# Shaping a nanobody against a putative acetyltransferase

Our starting design was a 117-residue nanobody, set against a putative acetyltransferase from Gammaproteobacteria.

Target: MVISIRRSQHEEGEELVAIWCRSVDATHDFLSAEYRAELEELVRSFLPEAPLWVAVNERDQPVGFMLLSGQHMDALFIDPDVRGCGVGRMLVEHALSMAPELTTNVNEQNEQAVGFYKKVGFKVTDALRWTIWGNRIRC

Starting nanobody: QVQLQESGGGLVQAGGSLRLSCKASGIPLGFYLNTWYRQAPGKERELVALIDFHGNTKTVDSVKGRFTISRDNVQNTVYLEMNNLKPEDTAVYYCNAFNPLNGYNYWGQGTQVTVSS

Structure prediction before any mutation:
């Protein structure tokens, strides 16, 4: 598989939501069904407008994405069907080509994400990370 | 690094008005769910108002019609306009930015609002 990285397009919103859903459903079994549904609604409203970097296959189809705010990596998601193919590392390397250092915050309950960031070279801080996964978003 | 800084709190007479500000650095607030919370002494932190990615807002019933949340994406600042303040509005007010993709919350340090009768 040959992967290239480009900016997202508004029309890709549903494809990116699908990647997010599949990734979260594969790694976030600690979420209640109600909270998971609330997150999906928020994500669906957000992703079409978000300024993402997208990893695409030879057919220009998204297989992963990341959100960067300067040197801060807000999110990194890989389609589970292509996990282990180096897509996540390629996205991180793309981000590092634009900034000499990266930071990120990861919910400690997402052990896969923590393991991935350590494997690609992020240093874990000793500070406890707050999670909102158990908190309701609704008023 | 990511920082949220609240300002605009203070002492005010009942019936008065204040505008709180939450200025962010390190993240563009418009890509986050932005929420004001408050916490009175001995009580739990409670949601007051929120504004979503499209500018849609919600407020809790106890402040409906009195408080208005807004966002200025150029200044990267979220506001809470508080009118007709009551002693029960006395609390530390916190700004929150929530990233739904990773579930992470960014919090400010809080600003004190004190409403005297």
């Amino acid at each position: 598989m040959v992967i290239s990285i480009r900016r997202s397009q508004h029309e890709e919103g549903e494809e990116l939501v699908a990647i997010w859903c599949r990734s979260v459903d594969a790694t976030h079994d600690f979420l209640s069904a109600e909270y998971r549904a609330e997150l999906e609604e928020l994500v669906r409203s957000f992703l079409p407008e978000a300024p993402l970097w997208v990893a695409v296959n030879e057919r220009d189809q998204p297989v992963g994405f990341m959100l960067l705010s300067g040197q801060h990596m807000d999110a990194l998601f890989i389609d589970p069907d292509v996990r282990g193919c180096g897509v996540g590392r390629m996205l991180v390397e793309h981000a590092l080509s634009m900034a000499p250092e990266l930071t990120t915050n990861v919910n400690e309950q997402n052990e896969q994400a923590v393991g991935f960031y350590k494997k690609v070279g992020f240093k874990v801080t000793d500070a406890l990370r707050w999670t909102i996964w158990g908190n309701r978003i609704r008023c | 690094q990511v920082q949220l800084q609240e300002s605009g709190g203070g002492l005010v007479q009942a019936g008065g008005s204040l505008r709180l500000s939450c200025k962010a650095s390190g993240i563009p607030l418009g890509f986050y769910l932005n929420t004001w919370y408050r916490q009175a002494p001995g009580k739990e932190r409670e949601l007051v108002a929120l504004i979503d990615f499209h500018g849609n807002t919600k407020t809790v019933d106890s402040v409906k019609g009195r408080f208005t949340i807004s966002r200025d994406n150029v200044q990267n600042t979220v506001y809470l306009e508080m009118n007709n303040l009551k002693p029960e509005d006395t609390a530390v007010y916190y700004c929150n930015a929530f990233n739904p993709l990773n579930g992470y919350n960014y919090w400010g340090q809080g600003t004190q609002v004190t409403v005297s009768s």

Nothing here was measured experimentally; the structures and binding effects are all computational predictions. Numbering runs sequentially along each chain, without an antibody scheme.

The binder's CDR3 loop lay against a largely hydrophobic surface, with L101 among the target's V43, F46, L47, A75 and F77. Binder residues Y32, N99 and N102 hydrogen-bonded to target D74, while F31 and F53 leaned on target F46. Each mutant was made from, and compared with, the best design so far, which we'll call the parent.

## 1. Y32D and F53Y

In this model, Y32D and F53Y together appeared to leave the binder far worse at binding. Y32 had hydrogen-bonded to target D74, and F53 had rested against target F46. The mutant could not be placed reliably. An aspartate near D74 might be repelled, but the paired swaps left the cause open.

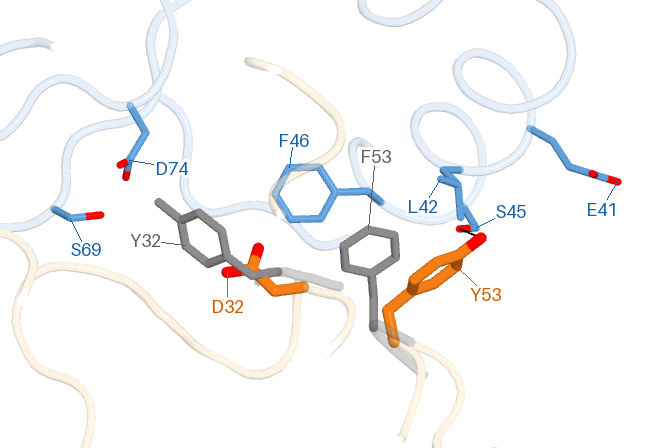
Y32D and F53Y near target D74 and F46, with old side chains gray, new ones orange and target residues blue. Here and below, any dashes link polar atoms that lie close in one sampled model; the text goes by what most predictions agree on, which may be fewer bonds.

## 2. F98G and Y106S

With F98G and Y106S, the binder was expected to bind worse. In CDR3, F98 had covered target L39, L42 and I137, and Y106 had hydrogen-bonded to target H72. Neither small replacement kept a lasting contact, and the binder shifted. Both probably lacked the reach of the rings they replaced.

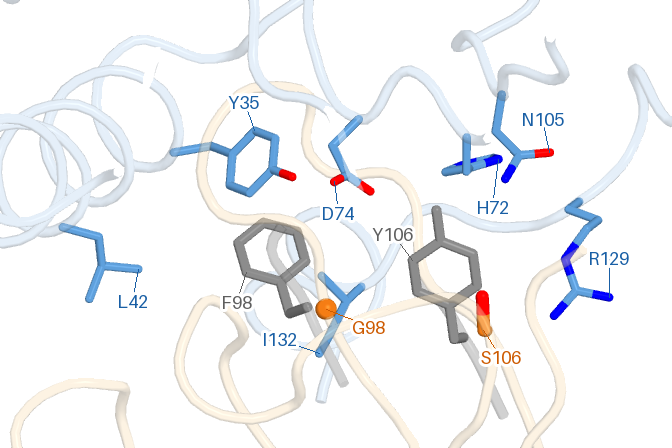
F98G and Y106S, with target Y35, L42, H72 and D74.

## 3. H54Y and N99K

Basically, H54Y and N99K pushed predicted binding far downward. H54, in CDR2, had hydrogen-bonded to the backbone of target S45, and N99 to that of target D74. No dependable pose emerged. Backbone bonds demand precise spacing, which either longer side chain might have upset.

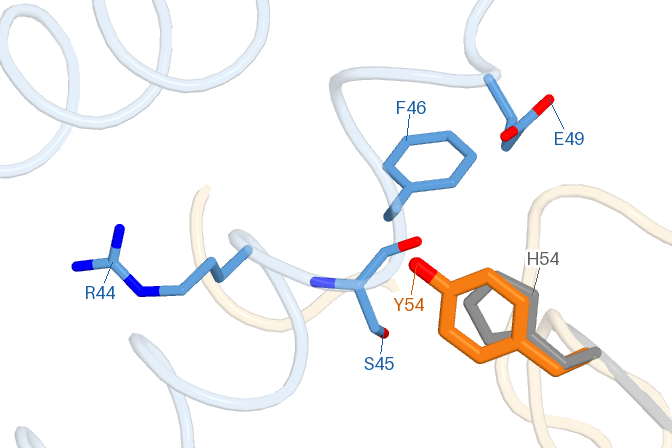
H54Y, laid onto the parent's pose, near target S45, F46 and E49.

## 4. L33I

L33I appeared to leave modelled binding no better or worse. This CDR1 leucine had only grazed target L42 and I137. Isoleucine settled against L42, while binder L101 lost touch with target F77. That looked like an even trade, and we stayed with the starting design.

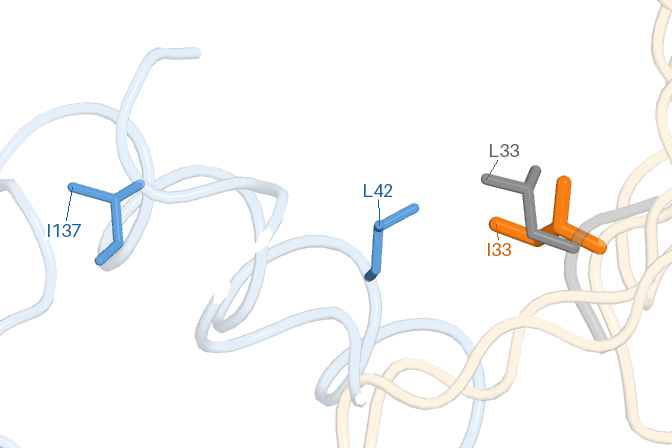
L33I beside target L42 and I137.

## 5. L101A

Given L101A, the binder was predicted to bind far worse. The leucine had filled the pocket between target V43, F46, L47, A75 and F77, its backbone hydrogen-bonding to target W20. With alanine, the pose became uncertain. A methyl group cannot fill that much hydrophobic space, and this lone swap pointed to L101 as an anchor.

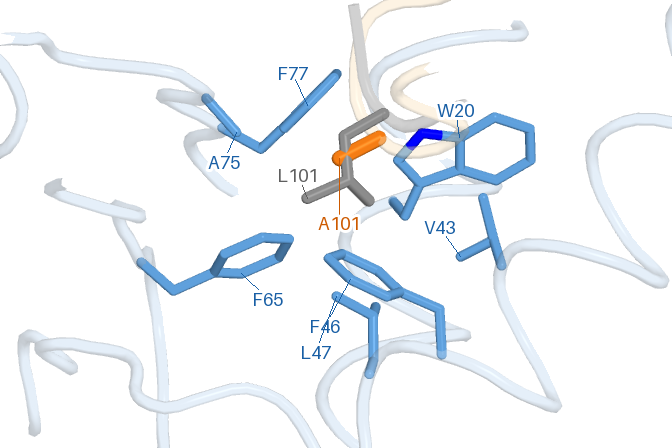
L101A among target W20, V43, F46, L47, A75 and F77.

## 6. F98I and N99H

F98I and N99H sent computed binding sharply down. Isoleucine held none of F98's hydrophobic contacts, and histidine touched target D74 without N99's backbone bond. The binder moved, finding contacts at target Y35, S45 and F46, but its Y32 and Y106 lost their bonds to target D74 and H72. The disruption seemed to spread well beyond the swapped residues.

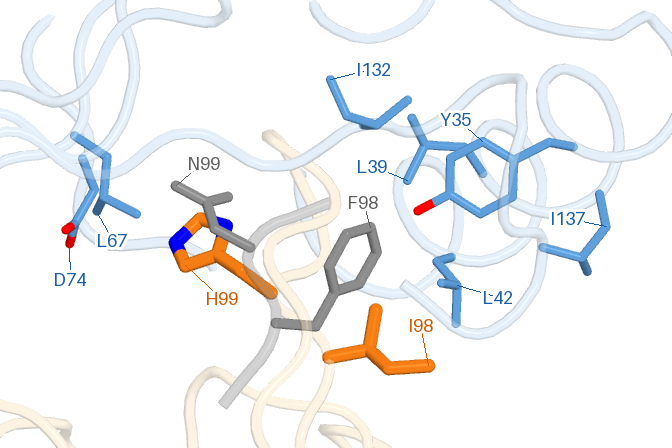
F98I and N99H, with target L39, L42, D74 and I137.

## 7. F31N and G103A

In the model, F31N and G103A left the binder better at binding. N31, in CDR1, kept the old ring's contacts with target F46 and P51. In CDR3, where glycine had only brushed target W133, alanine met target Y35 and L39. Binder H54 gained a bond to target S45, though F98 lost target I137.

The added methyl plausibly buried more hydrophobic surface, but neither swap was tried alone. Both went into the new parent.

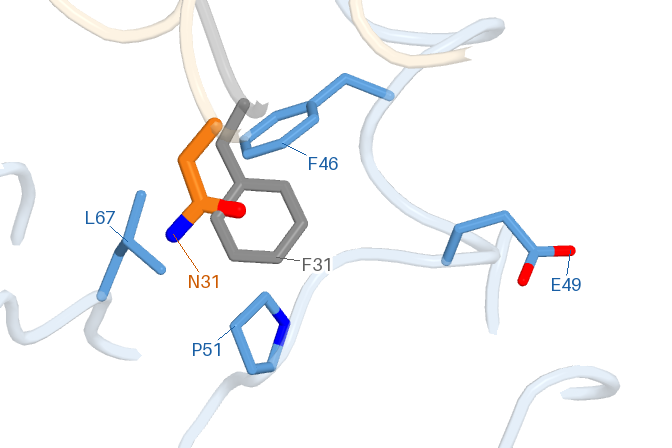
F31N near target F46, P51 and L67.

## 8. N105H

With N105H, the binder was expected to bind about equally well. Its own N105, in CDR3, had no persistent partner, and histidine only skimmed target Y35. Binder L101 also picked up target F65. Position 105 seemed too peripheral for this swap to matter, and the parent stayed.

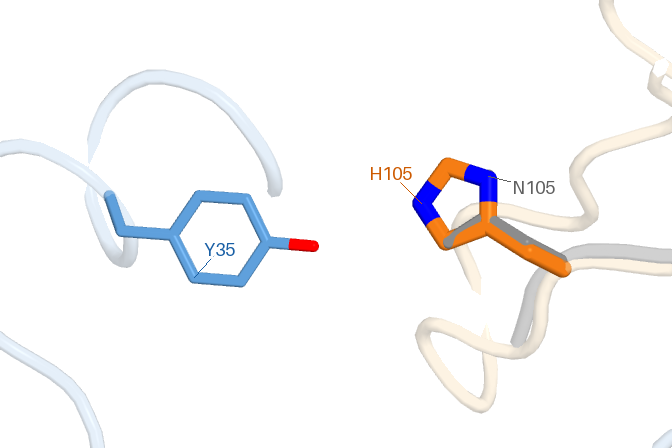
Binder swap N105H beside target Y35.

## 9. L101G and Y106I

L101G and Y106I drove predicted binding far downward. Glycine removed the side chain from the pocket around target V43, F46 and L47, and isoleucine could not offer Y106's hydrogen bond to target H72. The model found no trustworthy placement. Given the alanine result, emptying the pocket was probably enough on its own.

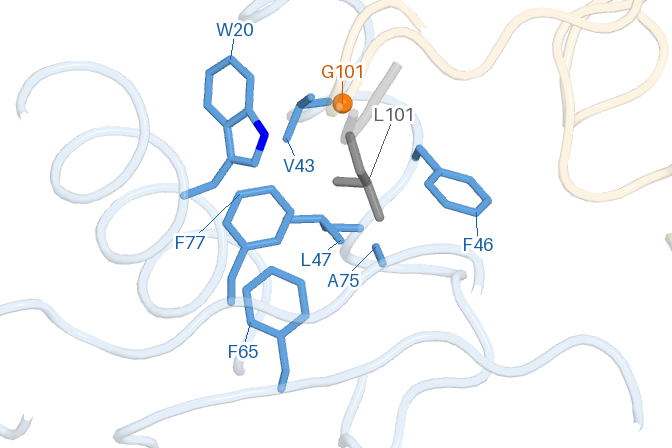
L101G, laid onto the parent's pose, among target V43, F46, L47 and F77.

## 10. F53I and A103I

F53I and A103I appeared to leave the modelled binder worse at binding. I53 still touched target F46, while I103 kept target L39 but exchanged Y35 for H28. Binder N31 lost target P51, and H54 lost a bond to target S45 and its contact with E49. Extra bulk at 103 may have nudged the interface, or the ring at 53 may have been missed.

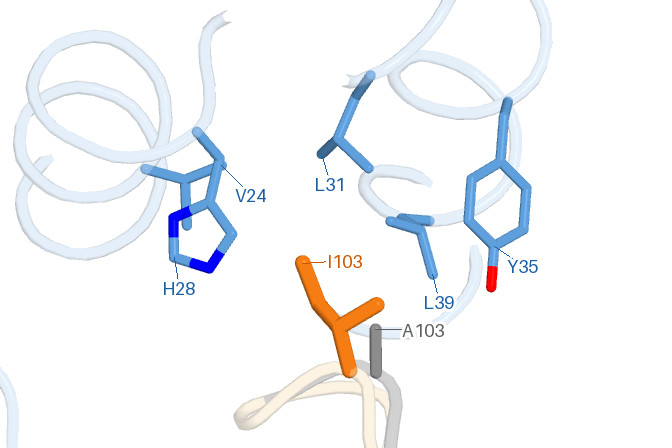
A103I near target H28, Y35 and L39.

## 11. P100V

With P100V, the binder was predicted to bind better. The parent's proline had touched target L42, whereas valine reached L42, V43 and F46. Binder Y104 gained target V106, although F98 lost target L42 and H54 lost target E49. A branched hydrophobic side chain apparently fitted this helix face more fully. This gain belonged to a single swap, and we carried it forward.

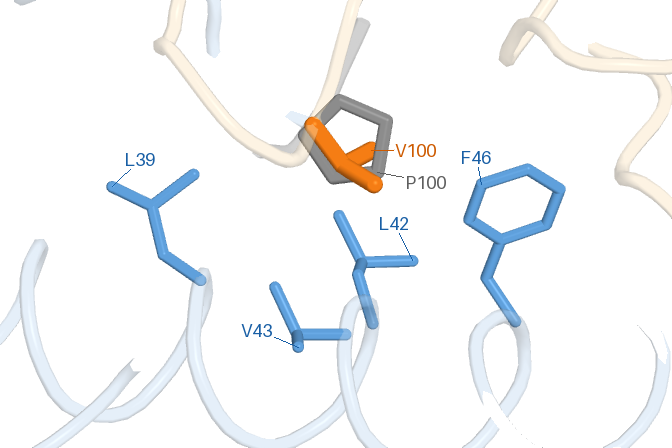
P100V against target L42, V43 and F46.

## 12. P28Y and Y104R

Basically, P28Y and Y104R pushed computed binding upward. P28 had simply touched target S69. Y28 lay along S69 and G70, bonding through its own backbone to S69 and also to the backbone of G70. Nearby, binder I27 reached target H72, and N31 left target F46 for L67 and a bond to the L68 backbone.

R104 kept target N105 but lost tyrosine's contact with V106 and its bond to the L128 backbone. Proline has no backbone NH to donate, so replacing it may have let CDR1 fasten more closely. That remained an inference, and both swaps entered the parent.

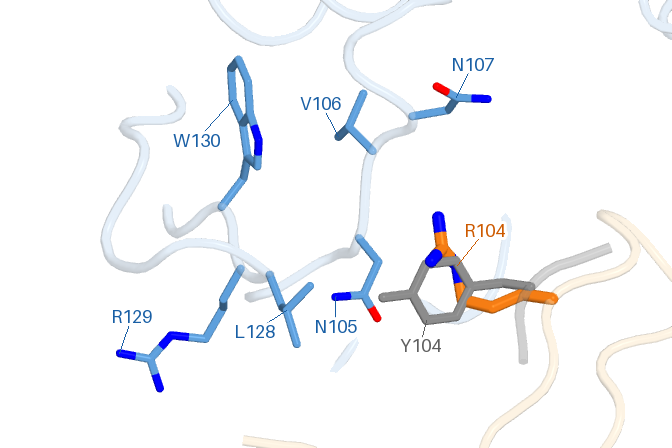
Y104R near target N105, V106 and L128.

## 13. N31P and F98G

In this model, N31P and F98G left binding far worse. By now N31 hydrogen-bonded to target S69, D74 and the L68 backbone. Proline, lacking that amide, only brushed target F46 and S69, while glycine gave up F98's contact with target L39. Binder Y28 lost its hydrogen bonds too, suggesting that the CDR1 contacts depended on one another.

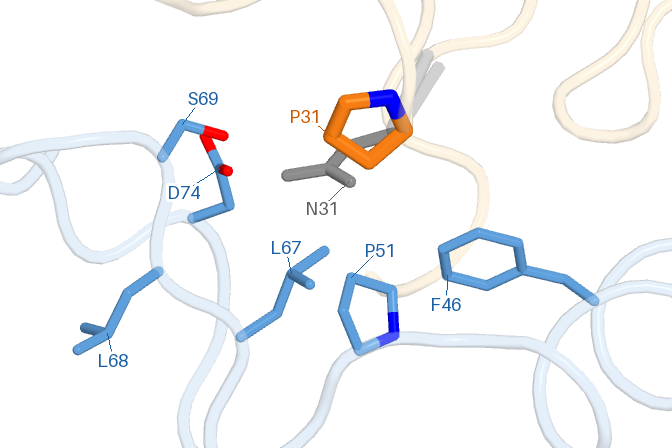
N31P near target L67, L68, S69 and D74.

## 14. N31S and N99K

With N31S and N99K, the binder was expected to bind far worse. Both asparagines had hydrogen-bonded to target D74, and the mutant had no convincing pose. Serine may have been too short to span N31's partners. Lysine might seem a natural match for aspartate, but N99's partner was the backbone, so charge alone was unlikely to replace it.

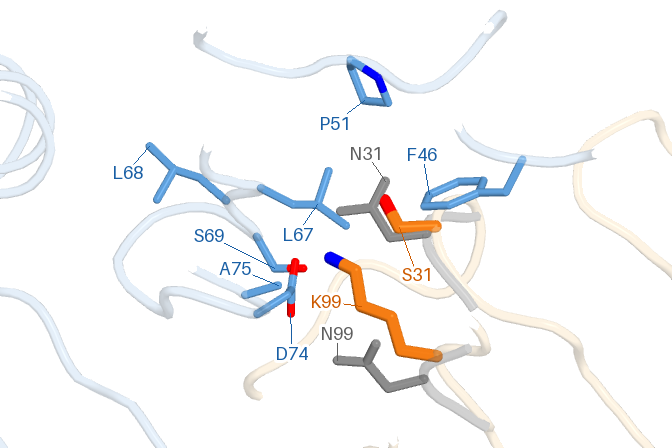
N31S and N99K, laid onto the parent's pose, near target S69 and D74.

## 15. G26S and R104G

G26S and R104G moved predicted binding essentially nowhere. Like glycine, S26 in CDR1 only skimmed target S69 and H72. G104 lost arginine's contact with target N105, while binder H54 gained a bond to target E49 and A103 touched target L39. The arginine looked dispensable, though those gains could have masked a cost. The parent stood.

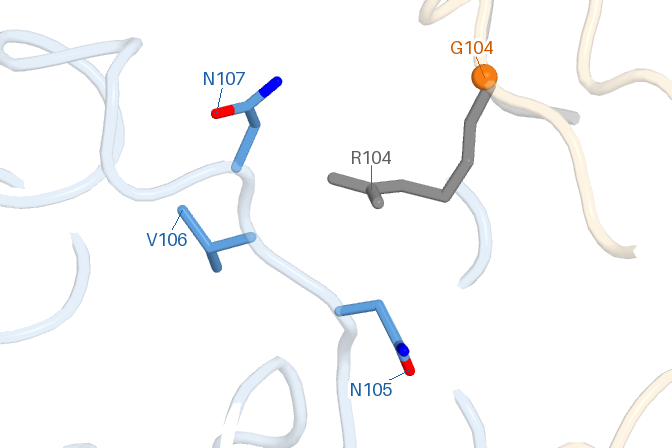
R104G beside target N105, V106 and N107.

## 16. I27T and F53R

In the model, I27T and F53R appeared to weaken binding. T27 exchanged isoleucine's contact with target H72 for a bond to D74. R53 kept target F46, added P51 and bonded to the E49 backbone. However, binder Y28 lost its bonds to target S69 and G70, and N31 its bond to D74. The new polar contacts apparently did not repay those losses.

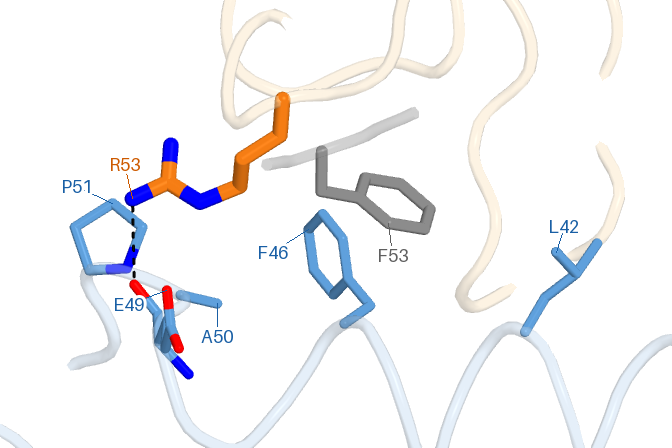
F53R near target F46, E49 and P51.

## 17. Y32S and F98Y

Given Y32S and F98Y, the binder was predicted to bind far worse. Y32 had both leaned on and hydrogen-bonded to target D74, and serine did neither. Y98 still touched target L39, but the binder shifted and its framework V2 left target H72. Serine's shorter reach was a plausible cause, although the added hydroxyl at 98 could also have interfered.

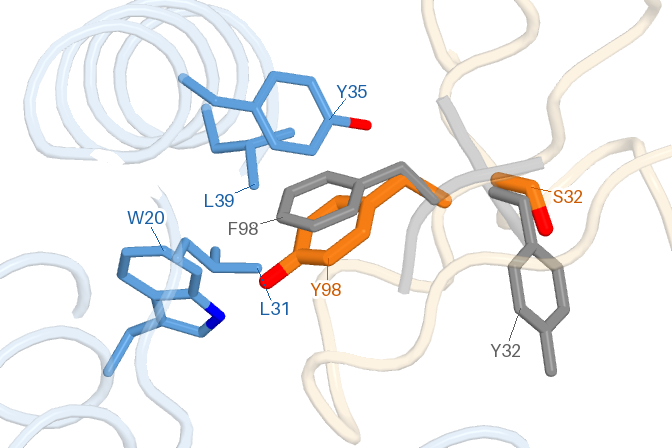
F98Y and Y32S, with the old binder laid onto the new pose, and target W20, Y35 and L39.

## 18. Y28W

Basically, Y28W left computed binding where it was. Tryptophan still covered target S69 and G70 and kept the bond from its own backbone to S69, but lost tyrosine's bond to the G70 backbone. That bond therefore seemed optional when another large ring took over. We kept tyrosine.

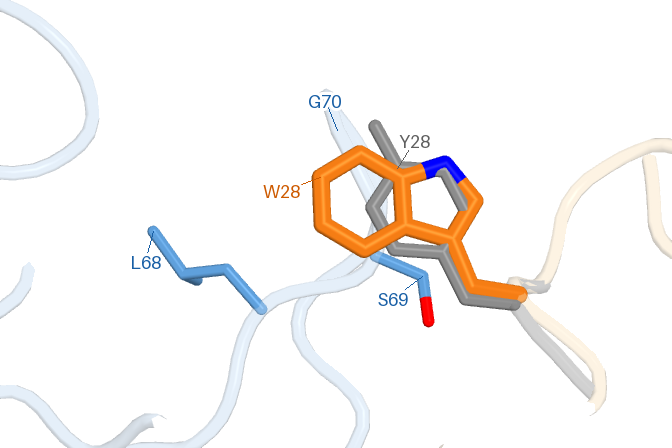
Y28W against target S69 and G70.

## What this target wants

The best design overall was mutant 12, carrying P28Y, F31N, P100V, G103A and Y104R. It was predicted to bind far better than the start, with a confidently modelled interface.

Final nanobody: QVQLQESGGGLVQAGGSLRLSCKASGIYLGNYLNTWYRQAPGKERELVALIDFHGNTKTVDSVKGRFTISRDNVQNTVYLEMNNLKPEDTAVYYCNAFNVLNARNYWGQGTQVTVSS

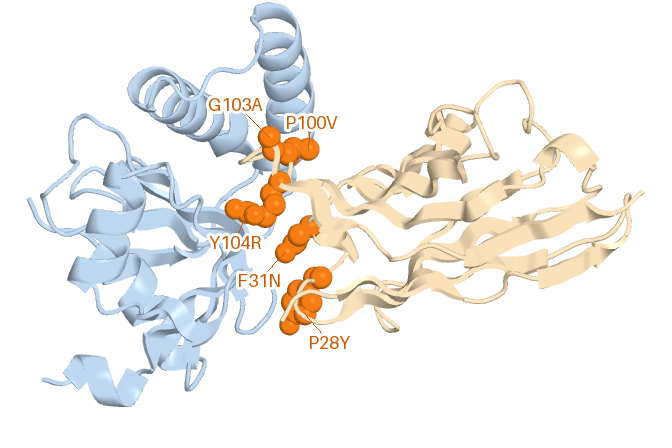
The final complex, with the target pale blue, the binder pale orange and side chains that differ from the start as orange spheres.

The predictions favored a hydrophobic core in CDR3, with L101 filling the target's pocket around V43, F46, L47, A75 and F77, and V100 covering target L42, V43 and F46. Single swaps supported both choices. They also favored F98 against target L39, F53 against target F46 and a small alanine at 103, though that evidence came only from paired swaps.

Beside the core, they favored neutral hydrogen-bonding side chains of the right length. Binder N31, Y32, N99 and N102 converged on target D74, and H54 held target S45, although N102 was never varied. Either tyrosine or tryptophan at 28 suited the target's S69 and G70. Binder positions 26, 33, 104 and 105 appeared more forgiving.

Above all, the predictions argued against shrinking L101. They also discouraged replacing Y32, F98, N99 or the newly introduced N31, and trading the established CDR1 hydrogen bonds for new contacts elsewhere.